# Mutating a minibinder against a DUF2218 domain

The binder covered a patch of helix and loop, with a little strand, on a DUF2218 domain-containing protein from Rhodobacterales. Phenylalanines, valines and a proline gave this surface a nonpolar middle, bordered by histidines and charged side chains. All structures and outcomes here came from a structural model, so they are plausible predictions that no measurement has checked.

Target sequence: MESRAVFRTEKASQYIASLCQHFGRKVPAKTDGATGRIEFPFGQCSLKADAGALELTVAADDRADLEKAAEVVGSHLERFAFRENPEITWHTAEAPTATR

Starting binder, 81 residues: SEEDEEDEAEIRRLARRGRQARAGDAEPDFLLTLLLLEWRAKKASGAAARRLRRKIRRVRRLKRRYYRRMRRLRAALRRAQ

In silico complex, binder last:
Amino acid sequence: MESRAVFRTEKASQYIASLCQHFGRKVPAKTDGATGRIEFPFGQCSLKADAGALELTVAADDRADLEKAAEVVGSHLERFAFRENPEITWHTAEAPTATR
Amino acid sequence: SEEDEEDEAEIRRLARRGRQARAGDAEPDFLLTLLLLEWRAKKASGAAARRLRRKIRRVRRLKRRYYRRMRRLRAALRRAQ
């Protein structure tokens, strides 16, 4: 399952660095500046700076874990981006699953 | 065990930071701590799972106390103005 959010900002690379540095103290996290990745045990988050936006994708095996990943990433972004009055809206799409 | 000692140290840090926090301070990272403990408890069984669930309850109590304290503190500051 995946959920996505887009936050319009000119500071996307700065937020990616802040998120990866913060989460990296407890879970694997890395960034090359324009992209980032955070590996929670219950899910994953990919970050991308593109065209005046920060694109966020969280993925997990079930809805409960997906909601956890979205909540923890979204709440931390809102704190880092406080001065920009962020409104993080998640749009959920279930990832294709292997079938018979 | 070393894992239990690490968990206790983290919980004590959350408690100390929560008691020392001022109205403008960043909140202690209760959410990430709970999510990591909950995942570990989900994967554990028997006594290990029960120990992790007790730690989760303790962190949840610390979180509730922290938010009640911050709400009272912020309300008191507003009344002083």
């Amino acid at each position: 399952m995946e959920s996505r959010a887009v936050f319009r900002t000119e500071k996307a690379s700065q937020y990616i660095a802040s998120l990866c540095q913060h989460f990296g103290r407890k879970v694997p996290a890395k960034t090359d500046g324009a992209t980032g990745r955070i590996e929670f045990p219950f899910g994953q988050c990919s970050l991308k700076a593109d065209a005046g936006a920060l694109e966020l994708t969280v993925a997990a095996d079930d809805r409960a874990d997906l909601e956890k990943a979205a909540e923890v990433v979204g709440s931390h972004l809102e704190r880092f981006a406080f001065r920009e009055n962020p409104e993080i809206t998640w749009h959920t799409a279930e990832a294709p699953t292997a079938t018979r | 065990s070393e894992e239990d000692e690490e968990d206790e140290a983290e919980i004590r840090r959350l408690a100390r930071r929560g008691r020392q926090a001022r109205a403008g301070d960043a909140e202690p990272d209760f959410l990430l701590t709970l999510l990591l403990l909950e995942w570990r408890a989900k994967k554990a069984s028997g006594a290990a799972a029960r120990r992790l669930r007790r730690k989760i309850r303790r962190v949840r109590r610390l979180k509730r106390r922290y938010y009640r304290r911050m709400r009272r503190l912020r309300a008191a500051l507003r009344r002083a103005q």

The binder met the target mainly through its second helix, which carried Leu31, Leu32, Leu35, Leu36, Trp39 and Lys42. Glu27 and Asp29 reached over from the preceding loop, and Glu10 from the first helix. Each mutant was made from the working design, meaning the best so far, and compared with it. Mutations always refer to binder positions.

## Lys42Tyr

Lys42 formed a salt bridge with the target's Asp65. Replacing it with tyrosine was computed to be unfavorable. The new ring made no lasting contact with the target. Tyrosine is uncharged and cannot pair with a carboxylate as lysine does, which probably explained the loss. The starting sequence remained the working design.

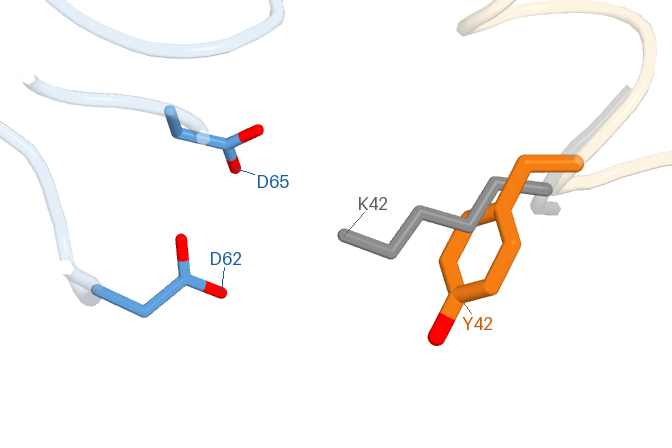
Lys42Tyr beside the target's Asp62 and Asp65, with the old side chain in gray, the new one in orange and target residues in blue. Here and below, any dashes link polar atoms that lie close in one sampled model; some don't hold up in repeat predictions, and the text doesn't count them.

## Leu32Arg

Leu32 sat among the target's Phe23, Lys26, Phe40 and Val72. With arginine here, the mutant was a far poorer predicted binder, and it could not be placed reliably on the target. A long, charged side chain was probably a bad match for this largely nonpolar pocket, where it would have to shed water with little compensation.

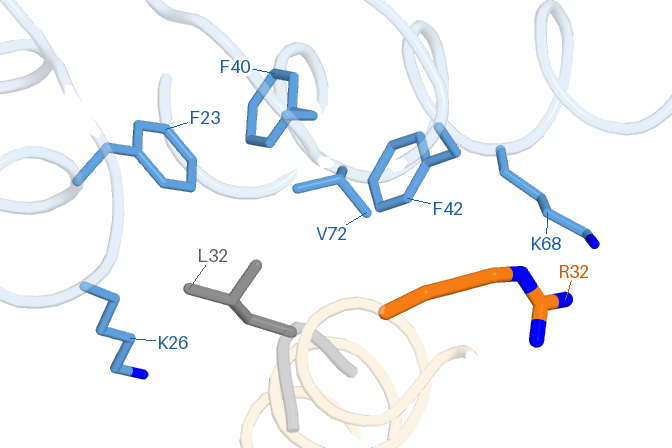
Leu32Arg with the target's Phe23, Lys26, Phe40, Phe42, Lys68 and Val72.

## Leu32Asp

The same leucine, nestled against the target's Phe23 and Phe40, was changed to aspartate. The calculation strongly disfavored this, and no dependable bound arrangement emerged. Even with the target's Lys26 nearby, a negative charge was no remedy. The failure of both charges suggested that the pocket needed a hydrophobic occupant.

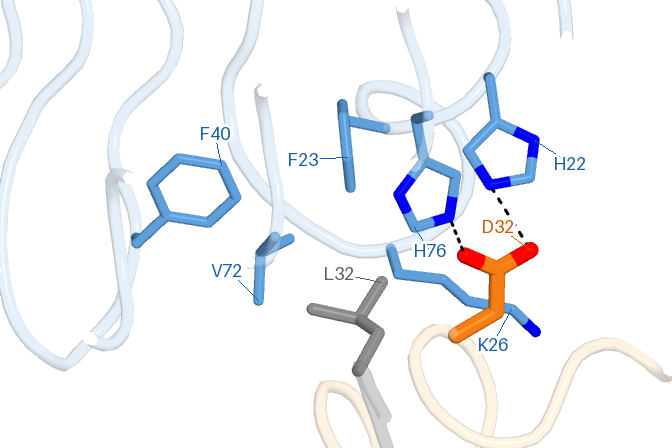
Leu32Asp with the target's His22, Phe23, Lys26, Phe40, Val72 and His76.

## Leu35Phe

Leu35 rested against the target's Phe42, Lys68 and Val72. Phenylalanine in its place was computed to be roughly neutral. The ring touched the same residues, and the binder's Glu38 gained a salt bridge to the target's Lys68. The site apparently had room for more bulk without rewarding it, so leucine stayed.

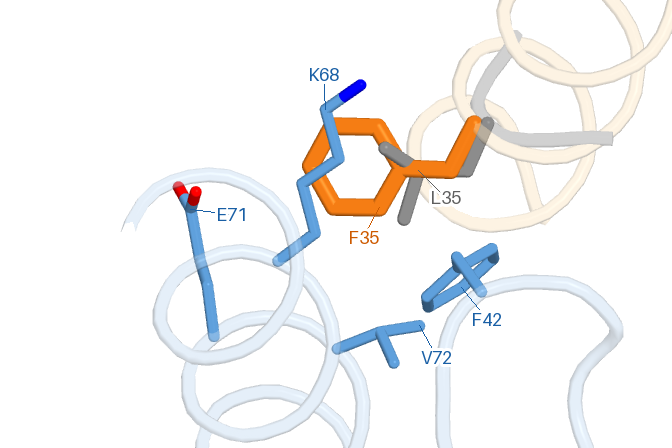
Leu35Phe with the target's Phe42, Lys68, Glu71 and Val72.

## Glu10Lys

Glu10, on the first helix, paired with the target's Lys26. Reversing its charge left predicted binding about the same. Lys10 had no persistent target contact, which suggested that the original salt bridge contributed little, as is common for ion pairs exposed to water. The mutation was not kept.

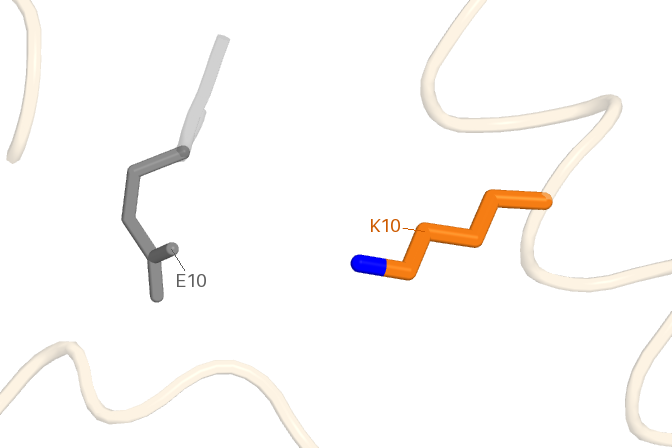
Glu10Lys, with the old binder laid onto the new pose and no target residue near enough to draw.

## Glu27Gln/Asp29Asn/Leu31Tyr/Leu35Asn

In the loop, Glu27 lay against the target's Arg79 in a salt bridge, and Asp29 hydrogen-bonded to its His22 and His76. On the helix, Leu31 touched the target's Glu71 and Val72, and Leu35 its Phe42, Lys68 and Val72. Changing all four was computed to be highly unfavorable and left the binder's position uncertain. The set removed negative charges and made nonpolar positions more polar. Either could have hurt, and no single mutation could be blamed.

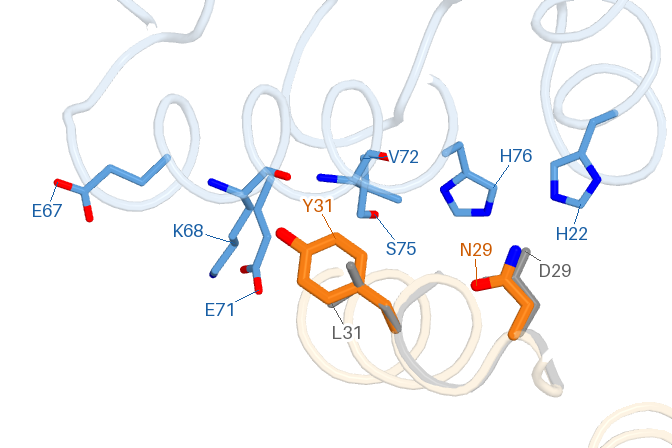
Leu31Tyr and Asp29Asn, with the mutant laid onto the earlier design's pose, near target residues including His22, Glu71, Val72 and His76.

## Leu31Phe

Leu31, lying against the target's Glu71 and Val72, was now changed alone. The phenylalanine mutant was a poorer predicted binder. Its ring kept the same partners, while the binder's Arg17 came close to the target's Arg25. Repulsion between those positive charges may have contributed, or the rigid ring may have fitted less comfortably than leucine.

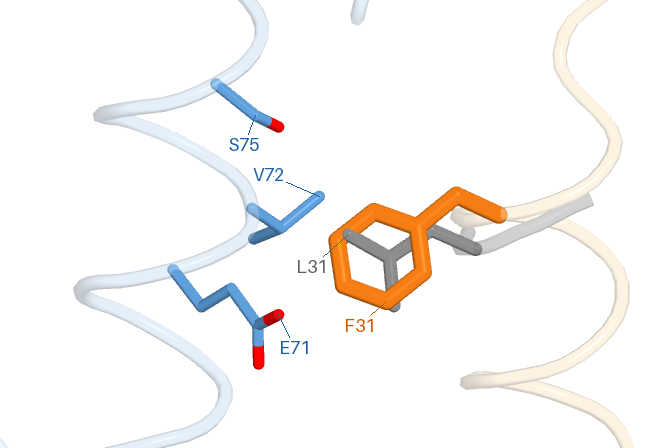
Leu31Phe with the target's Glu71, Val72 and Ser75.

## Glu27Lys

The side chain of Glu27 both leaned on the target's Arg79 and paired with its charge. The calculation was essentially indifferent to lysine here. The salt bridge disappeared, and Lys27 hydrogen-bonded to Arg79 through its backbone instead. A main-chain contact needs no particular side-chain charge, which may explain the tolerance. The working design was unchanged.

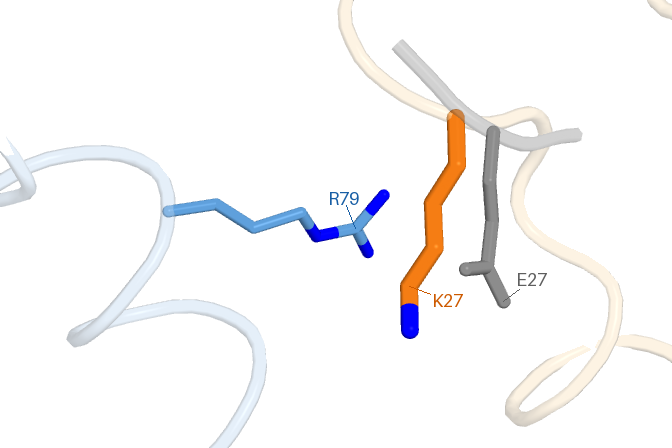
Glu27Lys with the target's Arg79.

## Glu38Val

Glu38, on the second helix, had no stable contact with the target in the working design. Valine there was disfavored by the calculation. It made no stable contact either, so the contacts did not explain the result. Possible causes included valine's weaker helix preference and the loss of a negative charge near the target's Lys68.

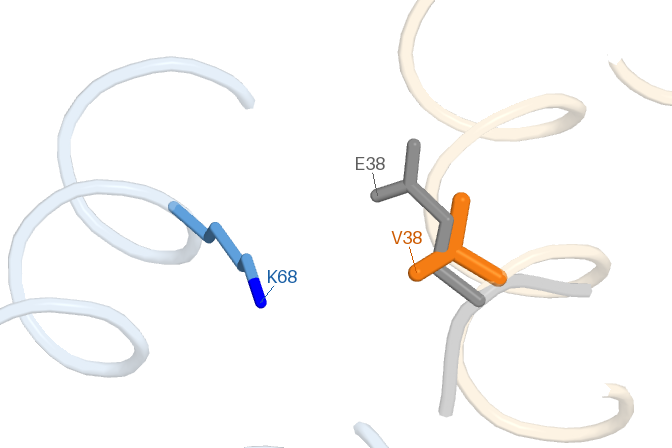
Glu38Val with the target's Lys68.

## Leu36Val

Leu36 lay against the target's Lys26, Val27 and Pro41. Shortening it to valine gave a much poorer predicted binder, with no trustworthy placement on the target. Nonpolar character alone was evidently insufficient. Valine branches next to the backbone, so it may have fallen short of these residues while also suiting the helix less well.

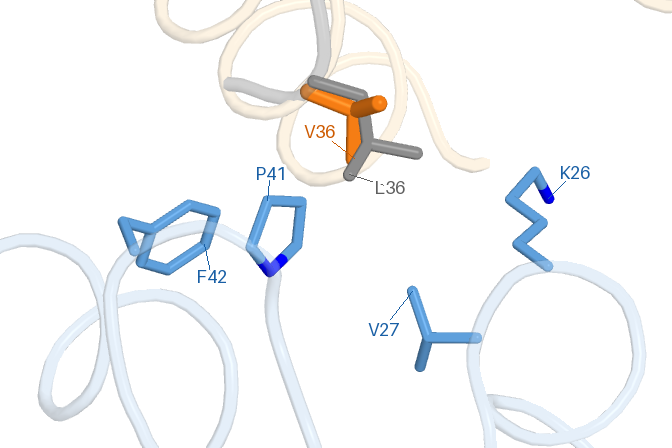
Leu36Val with the target's Lys26, Val27, Pro41 and Phe42.

## Leu31Ile/Leu32Lys/Leu35Phe/Lys42Arg

The three leucines together covered the target's Val72 and its neighbors, including Phe23, Phe40 and Phe42, while Lys42 paired with its Asp65. This combination was heavily disfavored by the calculation, and the complex could not be modelled with confidence. Leu32Lys was the likeliest culprit, since other charges had failed there and Leu35Phe alone had been neutral, but this mutant did not isolate it.

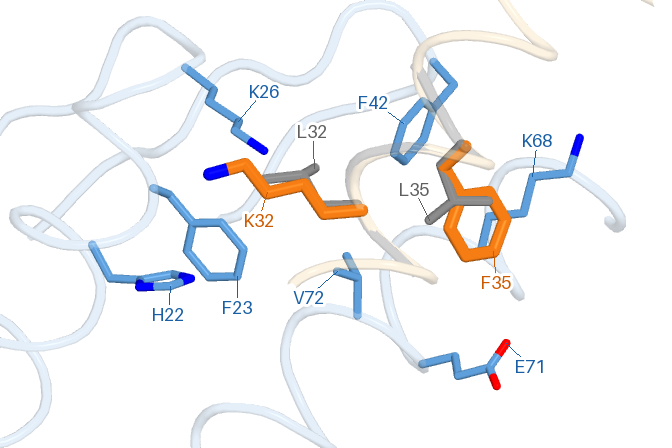
Leu35Phe and Leu32Lys, with the mutant laid onto the earlier design's pose, near target residues including Phe23, Lys26, Phe42 and Val72.

## Leu32Pro

Leu32, in the pocket lined by the target's Phe23, Lys26, Phe40 and Val72, became proline. This was computed to be very unfavorable, and the binder found no well-defined position. Proline lacks the backbone amide hydrogen used in helical hydrogen bonds, and its compact ring has little reach. It probably underfilled the pocket and may have distorted the helix.

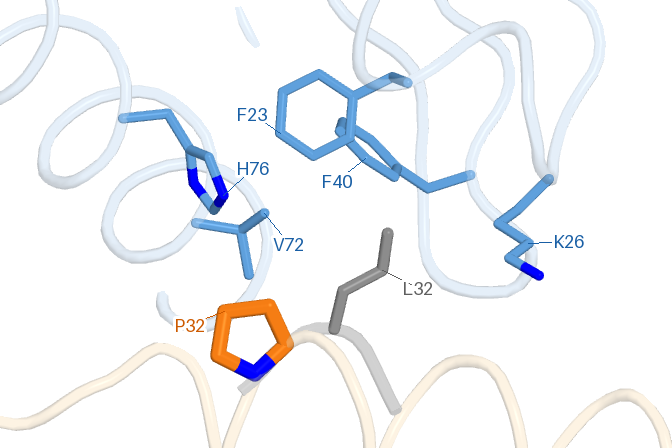
Leu32Pro with the target's Phe23, Lys26, Phe40, Val72 and His76.

## Glu10Lys/Leu31Phe/Leu32Ile/Leu36Phe

Glu10 paired with the target's Lys26, and the three leucines spanned its surface from Glu71 and Val72 across Phe23 to Val27 and Pro41. The mutant was a far poorer predicted binder, without a reliable bound structure. All three helix positions stayed hydrophobic, so shape was a plausible problem. Leu31Phe had been unfavorable alone and Glu10Lys neutral, but the effects of Leu32Ile and Leu36Phe could not be separated.

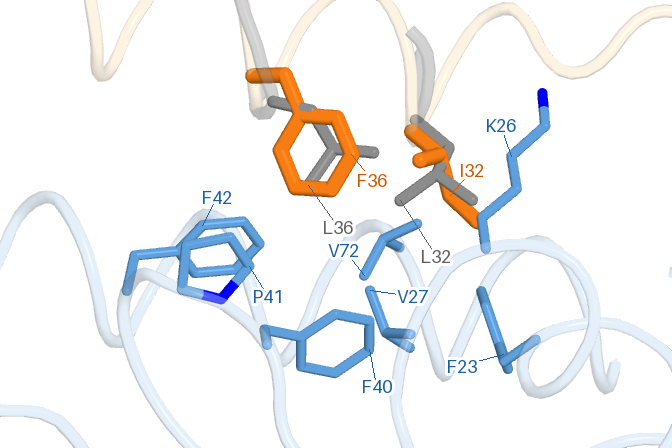
Leu32Ile and Leu36Phe with target residues including Phe23, Val27, Phe40, Pro41 and Val72.

## Glu27Ala

Glu27, still salt-bridged to the target's Arg79, was trimmed to alanine. The calculation favored this mutation, and it entered the working design. Ala27 made a backbone hydrogen bond to Arg79. Lysine had done so too without benefit, so that bond could not be the whole explanation. Perhaps alanine allowed the contact without bringing a long, positive side chain near the arginine.

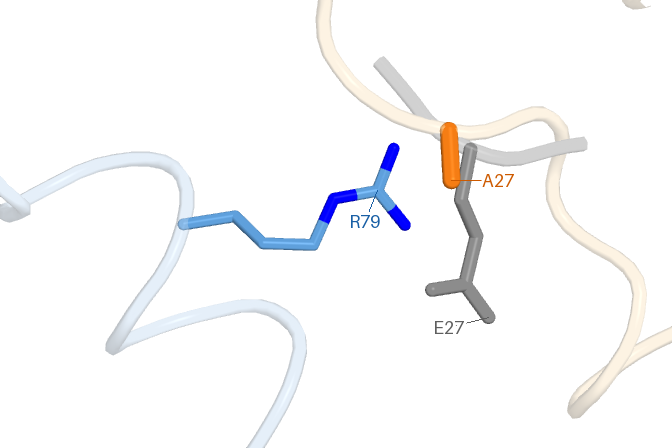
Glu27Ala with the target's Arg79.

## Leu35Ala

Leu35 contacted the target's Phe42, Lys68 and Val72. Alanine at this position produced a better predicted binder and was carried forward alongside Glu27Ala.

Ala35 still touched Phe42 and Lys68, but no longer Val72. The binder's Leu32 also lost contact with Val72, and its Leu36 with the target's Val27. Meanwhile, the binder's Glu38 paired with the target's Lys68, and its Lys42 no longer sat close to that like charge. The Glu38 bridge had also appeared with the neutral Leu35Phe, so it was unlikely to be the sole cause. A small side chain may have let the helix settle with less repulsion.

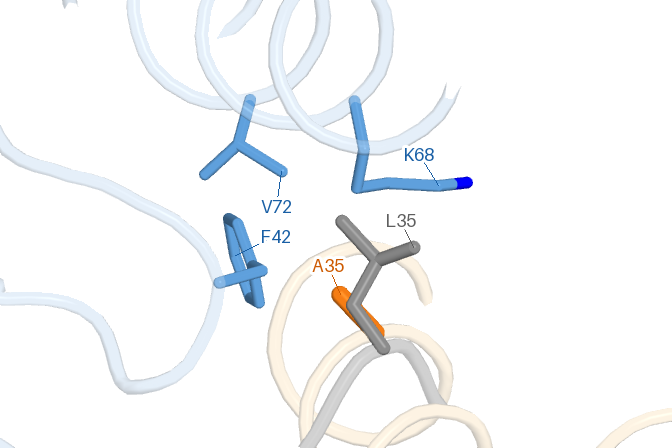
Leu35Ala with the target's Phe42, Lys68 and Val72.

## Ala23Val

Ala23 lay in a binder loop and made no sustained contact with the target. Valine was computed to make little difference. It too stayed clear of the interface, so its extra carbons presumably had nothing on the target to cover. The working design kept alanine.

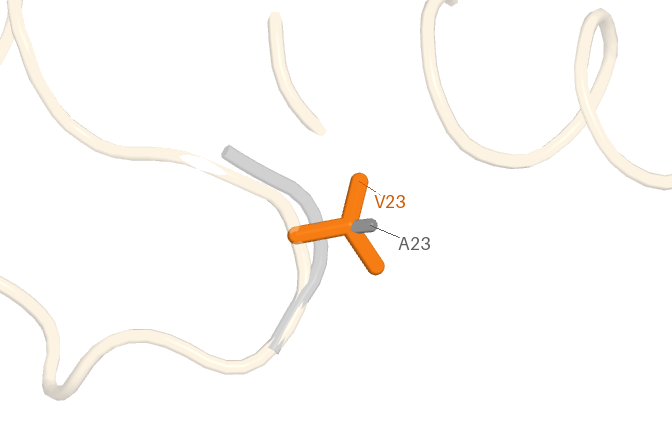
Ala23Val, with no target residue close enough to be drawn.

## Lys42Phe

Lys42 still paired with the target's Asp65 in the working design. Phenylalanine here was strongly disfavored by the calculation. The ring found no steady partner. The binder's Ala27 also lost its hydrogen bond to the target's Arg79, and its Leu36 lost contact with the target's Lys26. Together with the tyrosine result, this suggested that the salt bridge helped hold the binder in position.

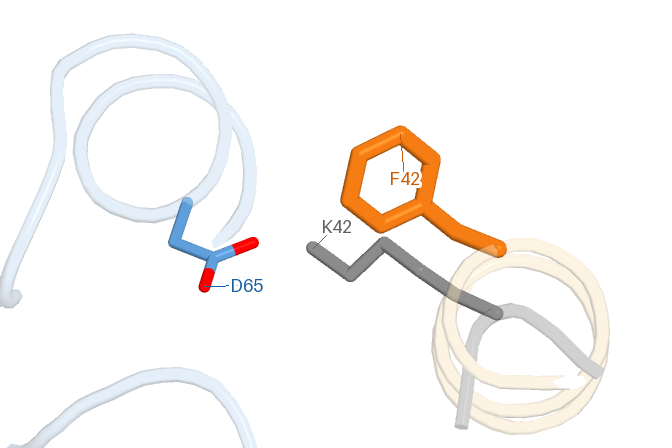
Lys42Phe with the target's Asp65.

## Glu10Asp

Glu10, salt-bridged to the target's Lys26, was shortened to aspartate. The result was neither a better nor a poorer predicted binder to any clear degree, and was not adopted. Asp10 preserved the bridge. Since keeping and breaking this pair had both been neutral, it seemed to matter little.

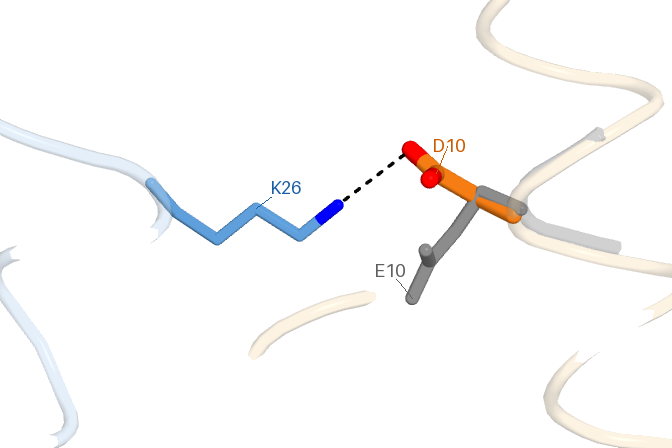
Glu10Asp with the target's Lys26.

## Ala23Val/Leu32Phe/Lys42Arg/Leu62Ile

Leu32 now touched the target's Phe23, Lys26 and Phe40, and Lys42 paired with its Asp65. Neither Ala23 nor Leu62, on the third helix, had a steady target contact. The four mutations together were computed to be favorable, and all joined the working design.

Phe32 kept leucine's partners and also reached the target's Val27, while Arg42 preserved the bridge to Asp65. Val23 and Ile62 stayed off the interface. Fuller aromatic packing in the pocket was an attractive explanation, and arginine's broad charged group may have helped. Only Ala23Val had been tried alone, with no clear effect, so no single mutation could take the credit.

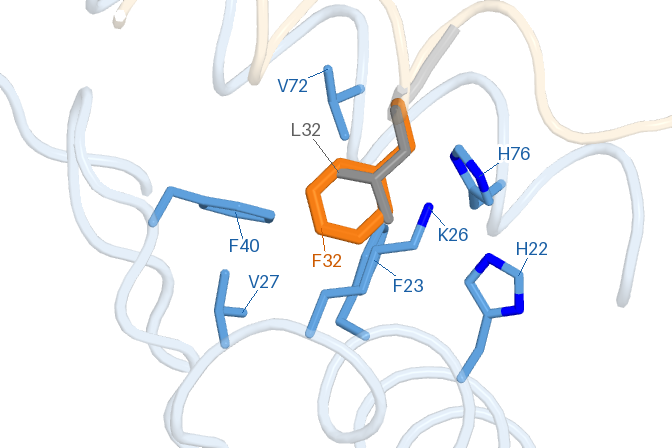
Leu32Phe with target residues including Phe23, Lys26, Val27 and Phe40.

## The final design

The best design overall carried Ala23Val/Glu27Ala/Leu32Phe/Leu35Ala/Lys42Arg/Leu62Ile. It was a far better predicted binder than the starting sequence, and its interface was modelled with confidence.

Final binder: SEEDEEDEAEIRRLARRGRQARVGDAAPDFLFTLALLEWRARKASGAAARRLRRKIRRVRRIKRRYYRRMRRLRAALRRAQ

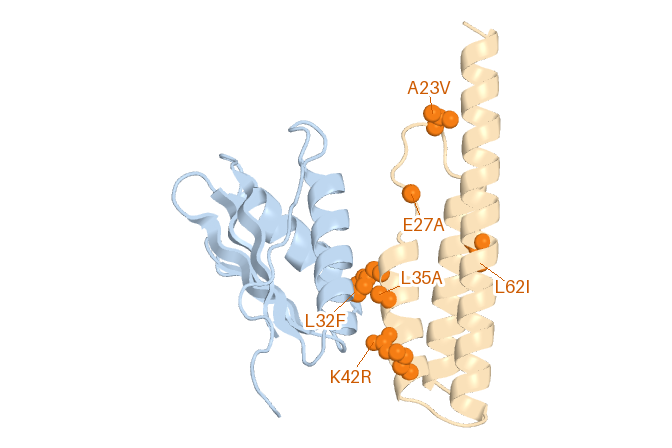
The whole final complex, with the target in pale blue, the binder in pale orange and side chains that differ from the start as orange spheres.

## What the predictions favor on this target

The predictions favored a hydrophobic helix face with a sizeable nonpolar residue at binder position 32, either leucine or, as in the final combination, phenylalanine, against the target's Phe23 and Phe40. Leucine was preferred to phenylalanine at 31, over the target's Val72, and to valine at 36, beside its Pro41. Small alanine did best at 35.

At the edges, the predictions favored lysine or arginine at binder position 42, facing the target's Asp65, and alanine at 27, with its backbone bonded to the target's Arg79. Position 10 was permissive.

The binder's Trp39 lay against the target's Pro41 and Phe42 and hydrogen-bonded to the Pro41 backbone. Its Asp29 bonded to the target's His22 and His76 and, in the final design, paired with Arg79. Both looked worth keeping, although Trp39 was never mutated and Asp29 never alone.

The binder changes to avoid, by these predictions, were a charge or proline at 32, valine at 36 or 38, phenylalanine at 31, and an uncharged aromatic ring at 42.